# Fitting a nanobody to a MerR-type protein

A glutamine on one of the target's helices draws the nanobody's CDR1 and CDR2 loops around it, through both hydrogen bonds and side-chain packing. The target is an HTH merR-type domain-containing protein from Pseudomonadota. All structures and binding effects here are inferred by computation, not observed.

Target sequence: MTKQQFLTNAGVEVQTLEFWIEQQWLIPEQTATDMNFSDTDVARAHLIRDLKGDLGVNDEGIDVILHLVDQLHGLRRAFEQLQDDLQRPPSR

Starting nanobody: EVQLVESGGGLVQPGRSLTLSCAASGFPISRYLMGWYRQAPGKQRELVAAINILGTLYADSVKGRFTISRDNAKNSIYLQMNSLRPEDTALYYCAADLGLSPKIYWGQGTQVTVSS

A model of the two together, with the target as the first chain:
């Protein structure tokens, strides 16, 4: 989705988005002329807003939480890959 | 820019040991899942070992023989491979899962050949 569509869907002001990209809290796919945002980026934006608004987490805490979430997803993907490897027929 | 550079591959006899290294740049490895994958000719790439702050994982085929480790100060991971077997012959890749889909970064690979 485009930057404008993302700002509308996530309910985020452009200055806030620019700060989050600068902090590497969001890493949208960039082309030479445009940024492309995914549904994962929208979900991450909602998480950041909930942490700041509902839970009162400061920026340092948000950075830690996002890194732990990324590491949790990474470990889950690695575990799923190992399970998929076990489901394969053995090589002859 | 994100770069992963593997080293330490080579030709070794069965039963011997080898240590692979992967130097990362452009990101701190302490924040992401790092891993070693391998691909033998004509086979699919498979996960060998993975490490992050939450733990380590190993493929059953290498448990007890291979050990993944990391050195955050050198921004590097290692794969200690003991008791090597001919079936361990493959191109070994360092990989980084930066947590954003599809955001796995790959090195160029280092060849490990286990043969008499």
């Amino acid at each position: 989705m485009t930057k404008q569509q993302f700002l509308t869907n996530a309910g985020v002001e452009v200055q806030t988005l620019e700060f989050w990209i600068e902090q590497q809290w969001l890493i949208p796919e960039q082309t030479a002329t445009d940024m492309n945002f995914s549904d994962t980026d929208v979900a991450r934006a909602h998480l950041i807003r909930d942490l700041k608004g509902d839970l009162g987490v400061n920026d340092e805490g948000i950075d830690v939480i996002l890194h732990l979430v990324d590491q949790l997803h990474g470990l889950r993907r690695a575990f799923e890959q190992l399970q998929d490897d076990l489901q394969r027929p053995p090589s002859r | 820019e994100v770069q992963l550079v593997e080293s330490g591959g080579g030709l070794v006899q069965p039963g011997r040991s080898l240590t692979l290294s992967c130097a990362a740049s452009g990101f701190p490895i302490s924040r992401y899942l790092m891993g070693w994958y391998r691909q033998a000719p004509g086979k699919q790439r498979e996960l060998v070992a993975a490490i992050n702050i939450l733990g380590t994982l190993y493929a059953d085929s290498v448990k007890g023989r291979f050990t993944i480790s990391r050195d955050n100060a050198k921004n590097s991971i290692y794969l200690q491979m003991n008791s090597l077997r001919p079936e361990d012959t493959a191109l070994y890749y360092c990989a980084a899962d930066l947590g954003l889909s599809p955001k796995i970064y790959w090195g160029q690979g280092t060849q490990v050949t286990v043969s008499s």

Numbering runs sequentially along each chain, with no antibody scheme, making that glutamine Q71. Each candidate is compared with the baseline, the best design up to that point.

## CDR3 and the patch around target I27 and D70

The first candidate, L100Y in CDR3, outperforms the starting design in silico and becomes the baseline. Leucine rests against target I27 and R44. Tyrosine spreads across L26, T40, D41 and R44 and hydrogen-bonds to D41 and the I27 backbone, while its own backbone bonds to D70. A ring with a polar tip seems well matched to this partly greasy, partly charged patch.

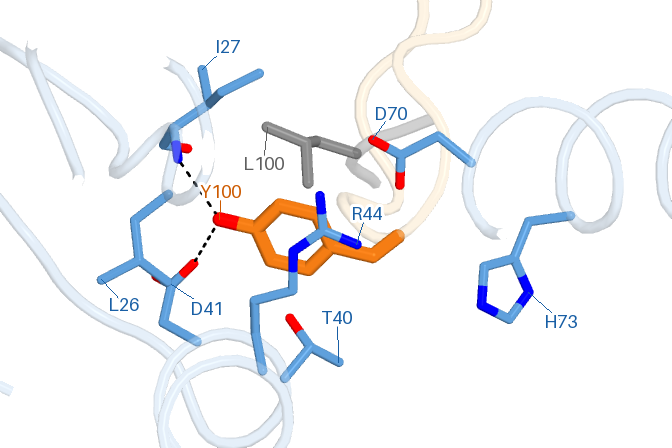
L100Y, with the old side chain gray, the new one orange, and target residues including I27, D41 and R44 blue. Throughout, dashed lines are the polar contacts of just the one model drawn; only those that persist from model to model count as bonds in the text.

Nearby, L98R is predicted to improve binding and is carried forward. Leucine only grazes target D70, whereas arginine forms a salt bridge with it. Some contacts elsewhere lapse, including the hydrogen bond from framework Q44 to target R88. A polar side chain plausibly sits more comfortably beside the carboxylate.

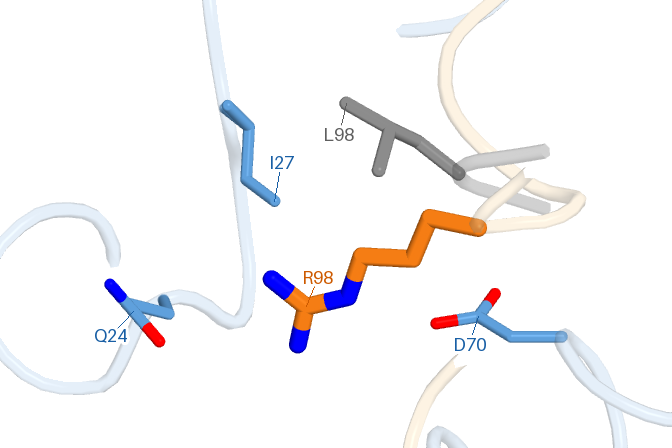
L98R with target Q24, I27 and D70.

R98N performs about as well as the baseline in silico, so arginine stays. Asparagine gives up the salt bridge and merely brushes target I27 and D70. The bridge therefore looks dispensable, and the earlier gain may owe more to replacing leucine with something polar.

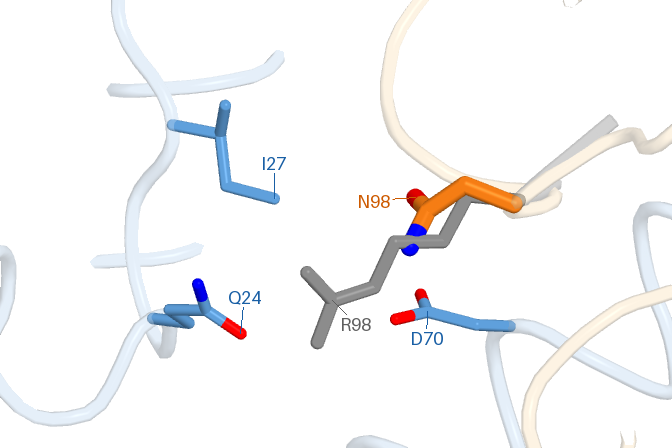
R98N with target Q24, I27 and D70.

Y100D is predicted to impair binding severely. The ring's broad packing and its bond to target D41 vanish, and a carboxylate lands near target D70. Salt bridges from binder R31 and R98 to target D63 and D70, respectively, also go. Charge repulsion probably compounds the lost packing.

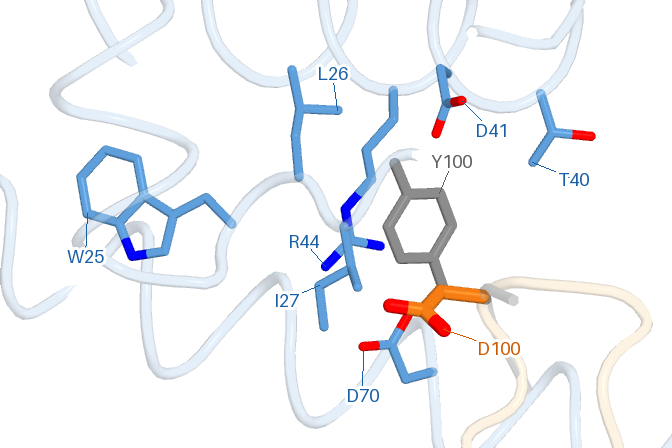
Y100D among target I27, D41, R44 and D70.

## Along the helix at target D70 to R77

In CDR2, G55F underperforms in silico. Glycine scarcely reaches target L75 and phenylalanine packs against it, so the contacts do not explain the setback. Perhaps the loop needs glycine's backbone freedom.

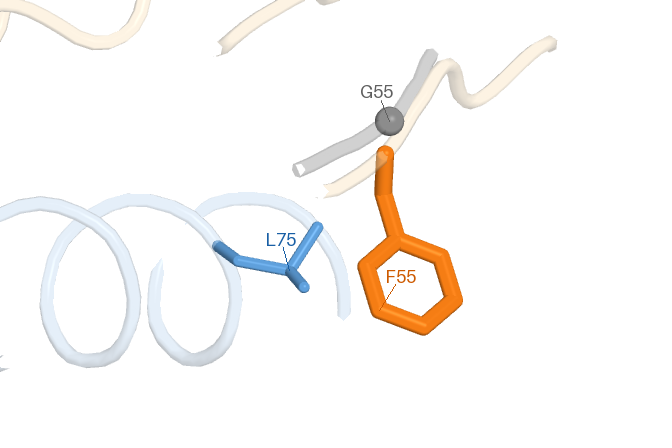
G55F beside target L75.

The CDR3 substitution D97W is predicted to impair binding. Tryptophan lies against target G74 and R77 but cannot reproduce aspartate's salt bridge to R77, and binder L33 loses touch with target A78. Added bulk appears a poor trade for the charge pair.

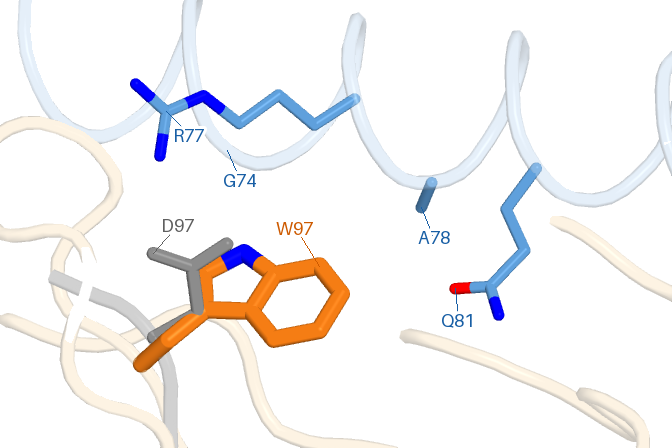
D97W with target G74, R77, A78 and Q81.

With Y100R, the candidate underperforms the baseline in silico. Arginine contacts target I27 and D70, but forfeits the hydrogen bond to D41 and brings positive charge close to R44. Binder R98 also loses its salt bridge. With both acidic and basic target residues nearby, either charge at position 100 seems to meet an unfriendly neighbour.

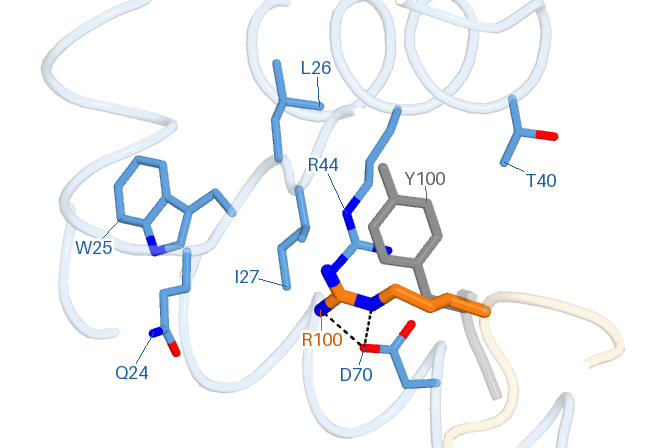
Y100R among target I27, T40, R44 and D70.

## CDR1 and CDR2 on the helical face

Y58F, in CDR2, leaves predicted binding essentially unchanged and is not kept. Either ring makes only glancing contact with target L82, so the hydroxyl apparently contributes little.

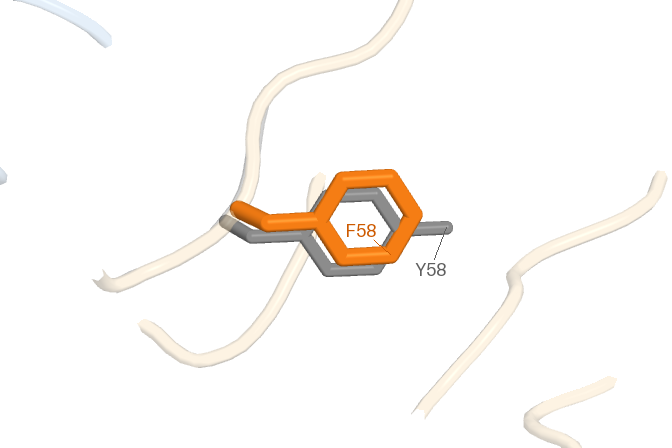
Y58F, with no target residue close enough to be drawn.

L54F comes out level with the baseline in silico, and leucine remains. Both side chains lie against target Q71 and L72. Hydrogen bonds to Q71 shuffle, with binder I53 gaining and R31 and N52 losing, but the larger ring brings no evident benefit.

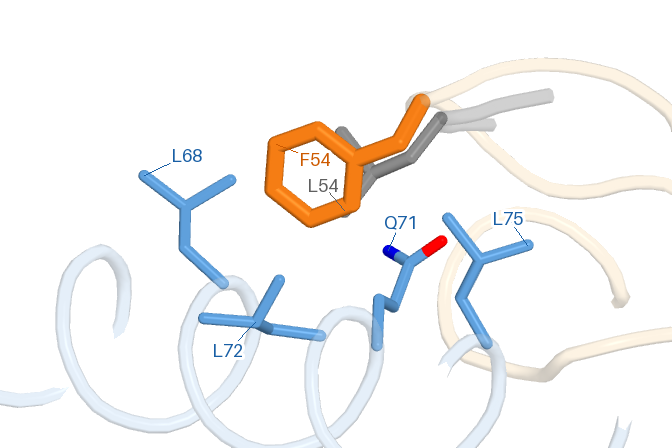
L54F with target L68, Q71, L72 and L75.

In CDR1, L33H is predicted to impair binding. Histidine keeps leucine's packing against target G74, L75 and A78, and even adds a hydrogen bond to the G74 backbone. This patch is nonpolar, and the bond may not repay the cost of stripping water from a polar ring.

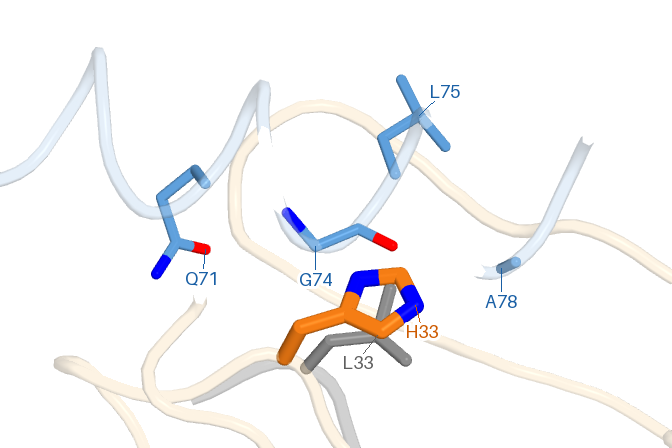
L33H with target Q71, G74, L75 and A78.

S30R makes no appreciable difference in silico, so serine stays. Serine sits at the fringe of target H67 and Q71. Arginine hydrogen-bonds to Q71, but through its backbone, which makes no use of the new charge.

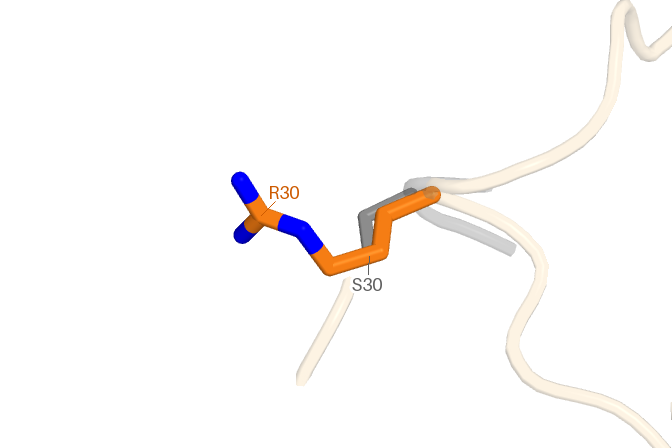
S30R, with no target residue near enough to be shown.

The CDR2 substitution I53D outperforms the baseline in silico and is adopted. Isoleucine leans on target H67 and Q71. Aspartate still packs against Q71, bonds to it through the backbone, and makes a hydrogen bond to H67. Binder R31 also trades packing on H67 for a hydrogen bond, and Q44 re-engages target R88, though N52 loses a bond to Q71. The likely advantage is giving the histidine a polar partner.

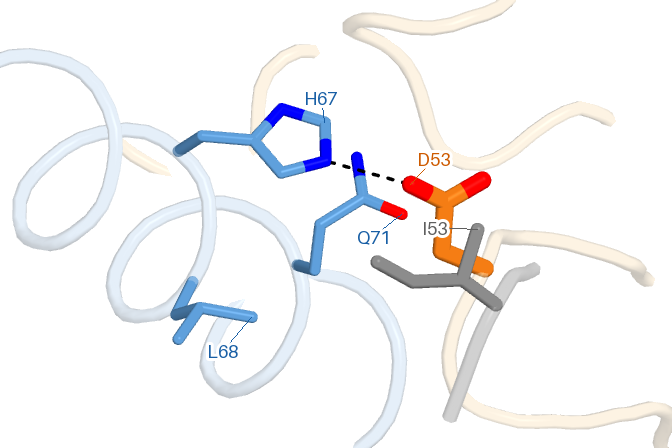
I53D with target H67, L68 and Q71.

L33M matches this new baseline in silico and is not retained. Methionine covers target G74, L75 and A78 just as leucine does. Taken with the histidine result, this suggests that hydrophobic character matters more here than exact shape.

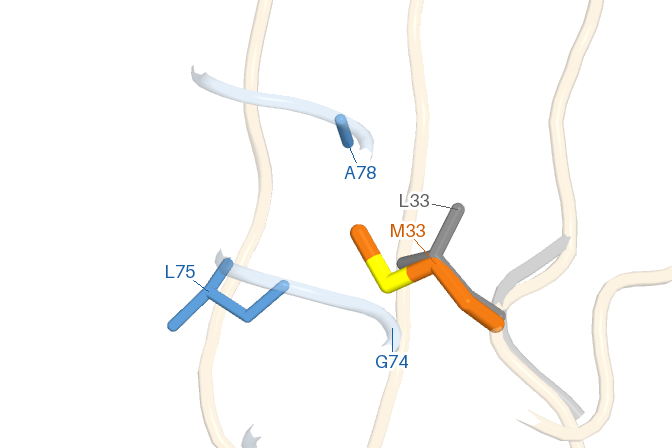
L33M with target G74, L75 and A78.

Predicted binding holds steady with S30N, leaving the baseline as it is. Serine now has a backbone hydrogen bond to target Q71, and asparagine simply preserves it.

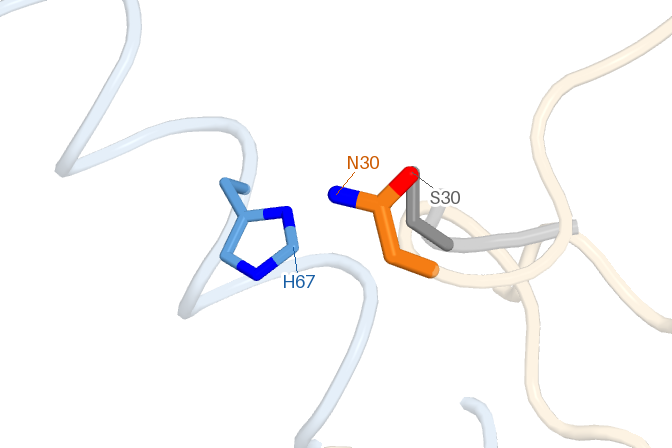
S30N near target H67.

## CDR3 at target R77

G99E underperforms by a wide margin in silico. Glycine's backbone hydrogen bond to target R77 gives way to a salt bridge, with added packing against D70 and H73. Farther off, however, binder S30, L33 and L57 lose contacts with target Q71, A78 and L82, respectively. Making room for a side chain may shift the nanobody on the helix, and the acidic D70 may be an awkward neighbour for glutamate.

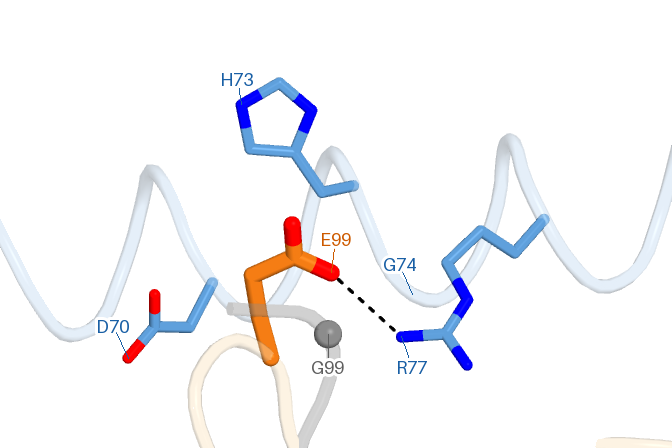
G99E with target D70, H73, G74 and R77.

D97Q is predicted to impair binding. Glutamine still lies against target R77 but has no charge for the salt bridge, and CDR1 loses some contacts too. Since tryptophan and glutamine both fall short, aspartate's negative charge is probably what counts.

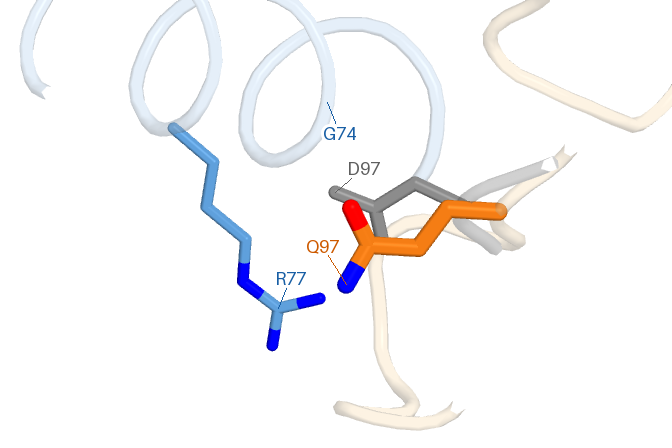
D97Q with target G74 and R77.

## Beside target H67

S30Y is neutral in silico and is not carried forward. Tyrosine retains the backbone bond to target Q71 and adds packing against H67, to no evident advantage. Serine, arginine, asparagine and tyrosine all fare alike, as one would expect if this position works through its main chain.

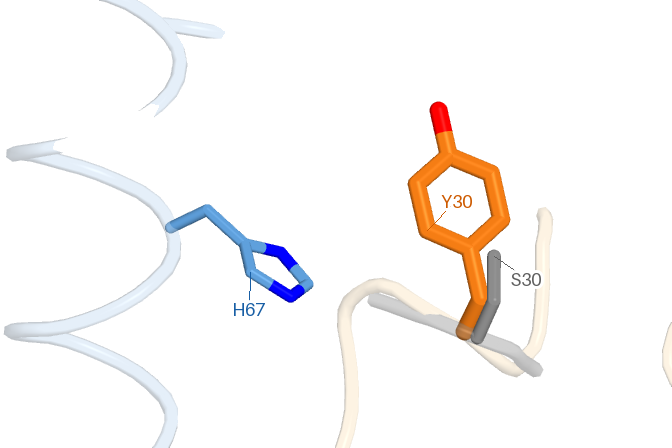
S30Y near target H67.

The D53Y candidate underperforms in silico. Its backbone bond to target Q71 survives, but the hydrogen bond to H67 and the packing against Q71 are lost. Neither tyrosine nor isoleucine bonds to the histidine, which supports the inference that a short hydrogen-bond acceptor suits this spot.

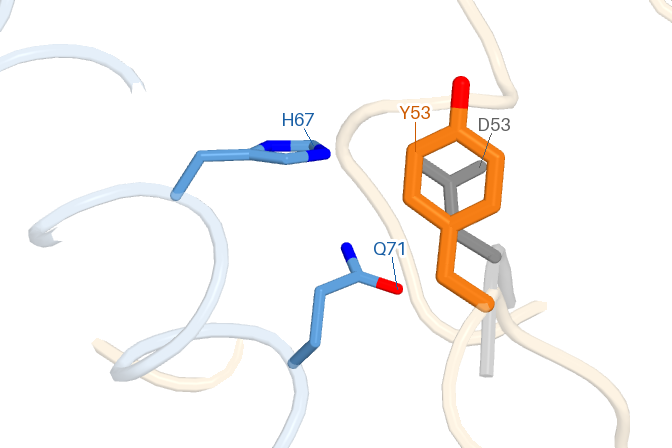
D53Y with target H67 and Q71.

## The whole interface

The best design of the series combines L100Y, L98R and I53D. It far outperforms the starting nanobody in silico, though its interface is predicted with only moderate confidence.

Final nanobody: EVQLVESGGGLVQPGRSLTLSCAASGFPISRYLMGWYRQAPGKQRELVAAINDLGTLYADSVKGRFTISRDNAKNSIYLQMNSLRPEDTALYYCAADRGYSPKIYWGQGTQVTVSS

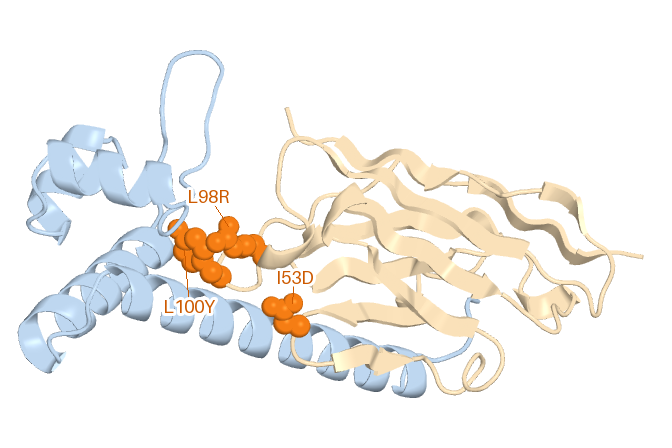
The final complex, with the target pale blue, the binder pale orange and the side chains that differ from the start as orange spheres.

The predictions favor a binder that follows the changing chemistry along the target's helix. At the polar end, that means aspartate at binder position 53 for target H67, alongside the modelled salt bridge from binder R31 to target D63 and backbone bonds to Q71. The nonpolar stretch calls for leucine or methionine at 33. Binder L47 and L57 extend that packing toward target L82, although neither is varied here. In CDR3, the predictions favor aspartate at 97 facing target R77, a polar residue such as arginine or asparagine at 98, glycine at 99, and tyrosine at 100 to combine packing with a hydrogen bond to target D41.

Binder positions 30, 54 and 58 tolerate the substitutions tried without benefiting from them. The changes to avoid, on these predictions, are a charge at 100 (especially aspartate), glutamate at 99, loss of the acid at 97 or 53, histidine at 33, and phenylalanine in place of glycine at 55.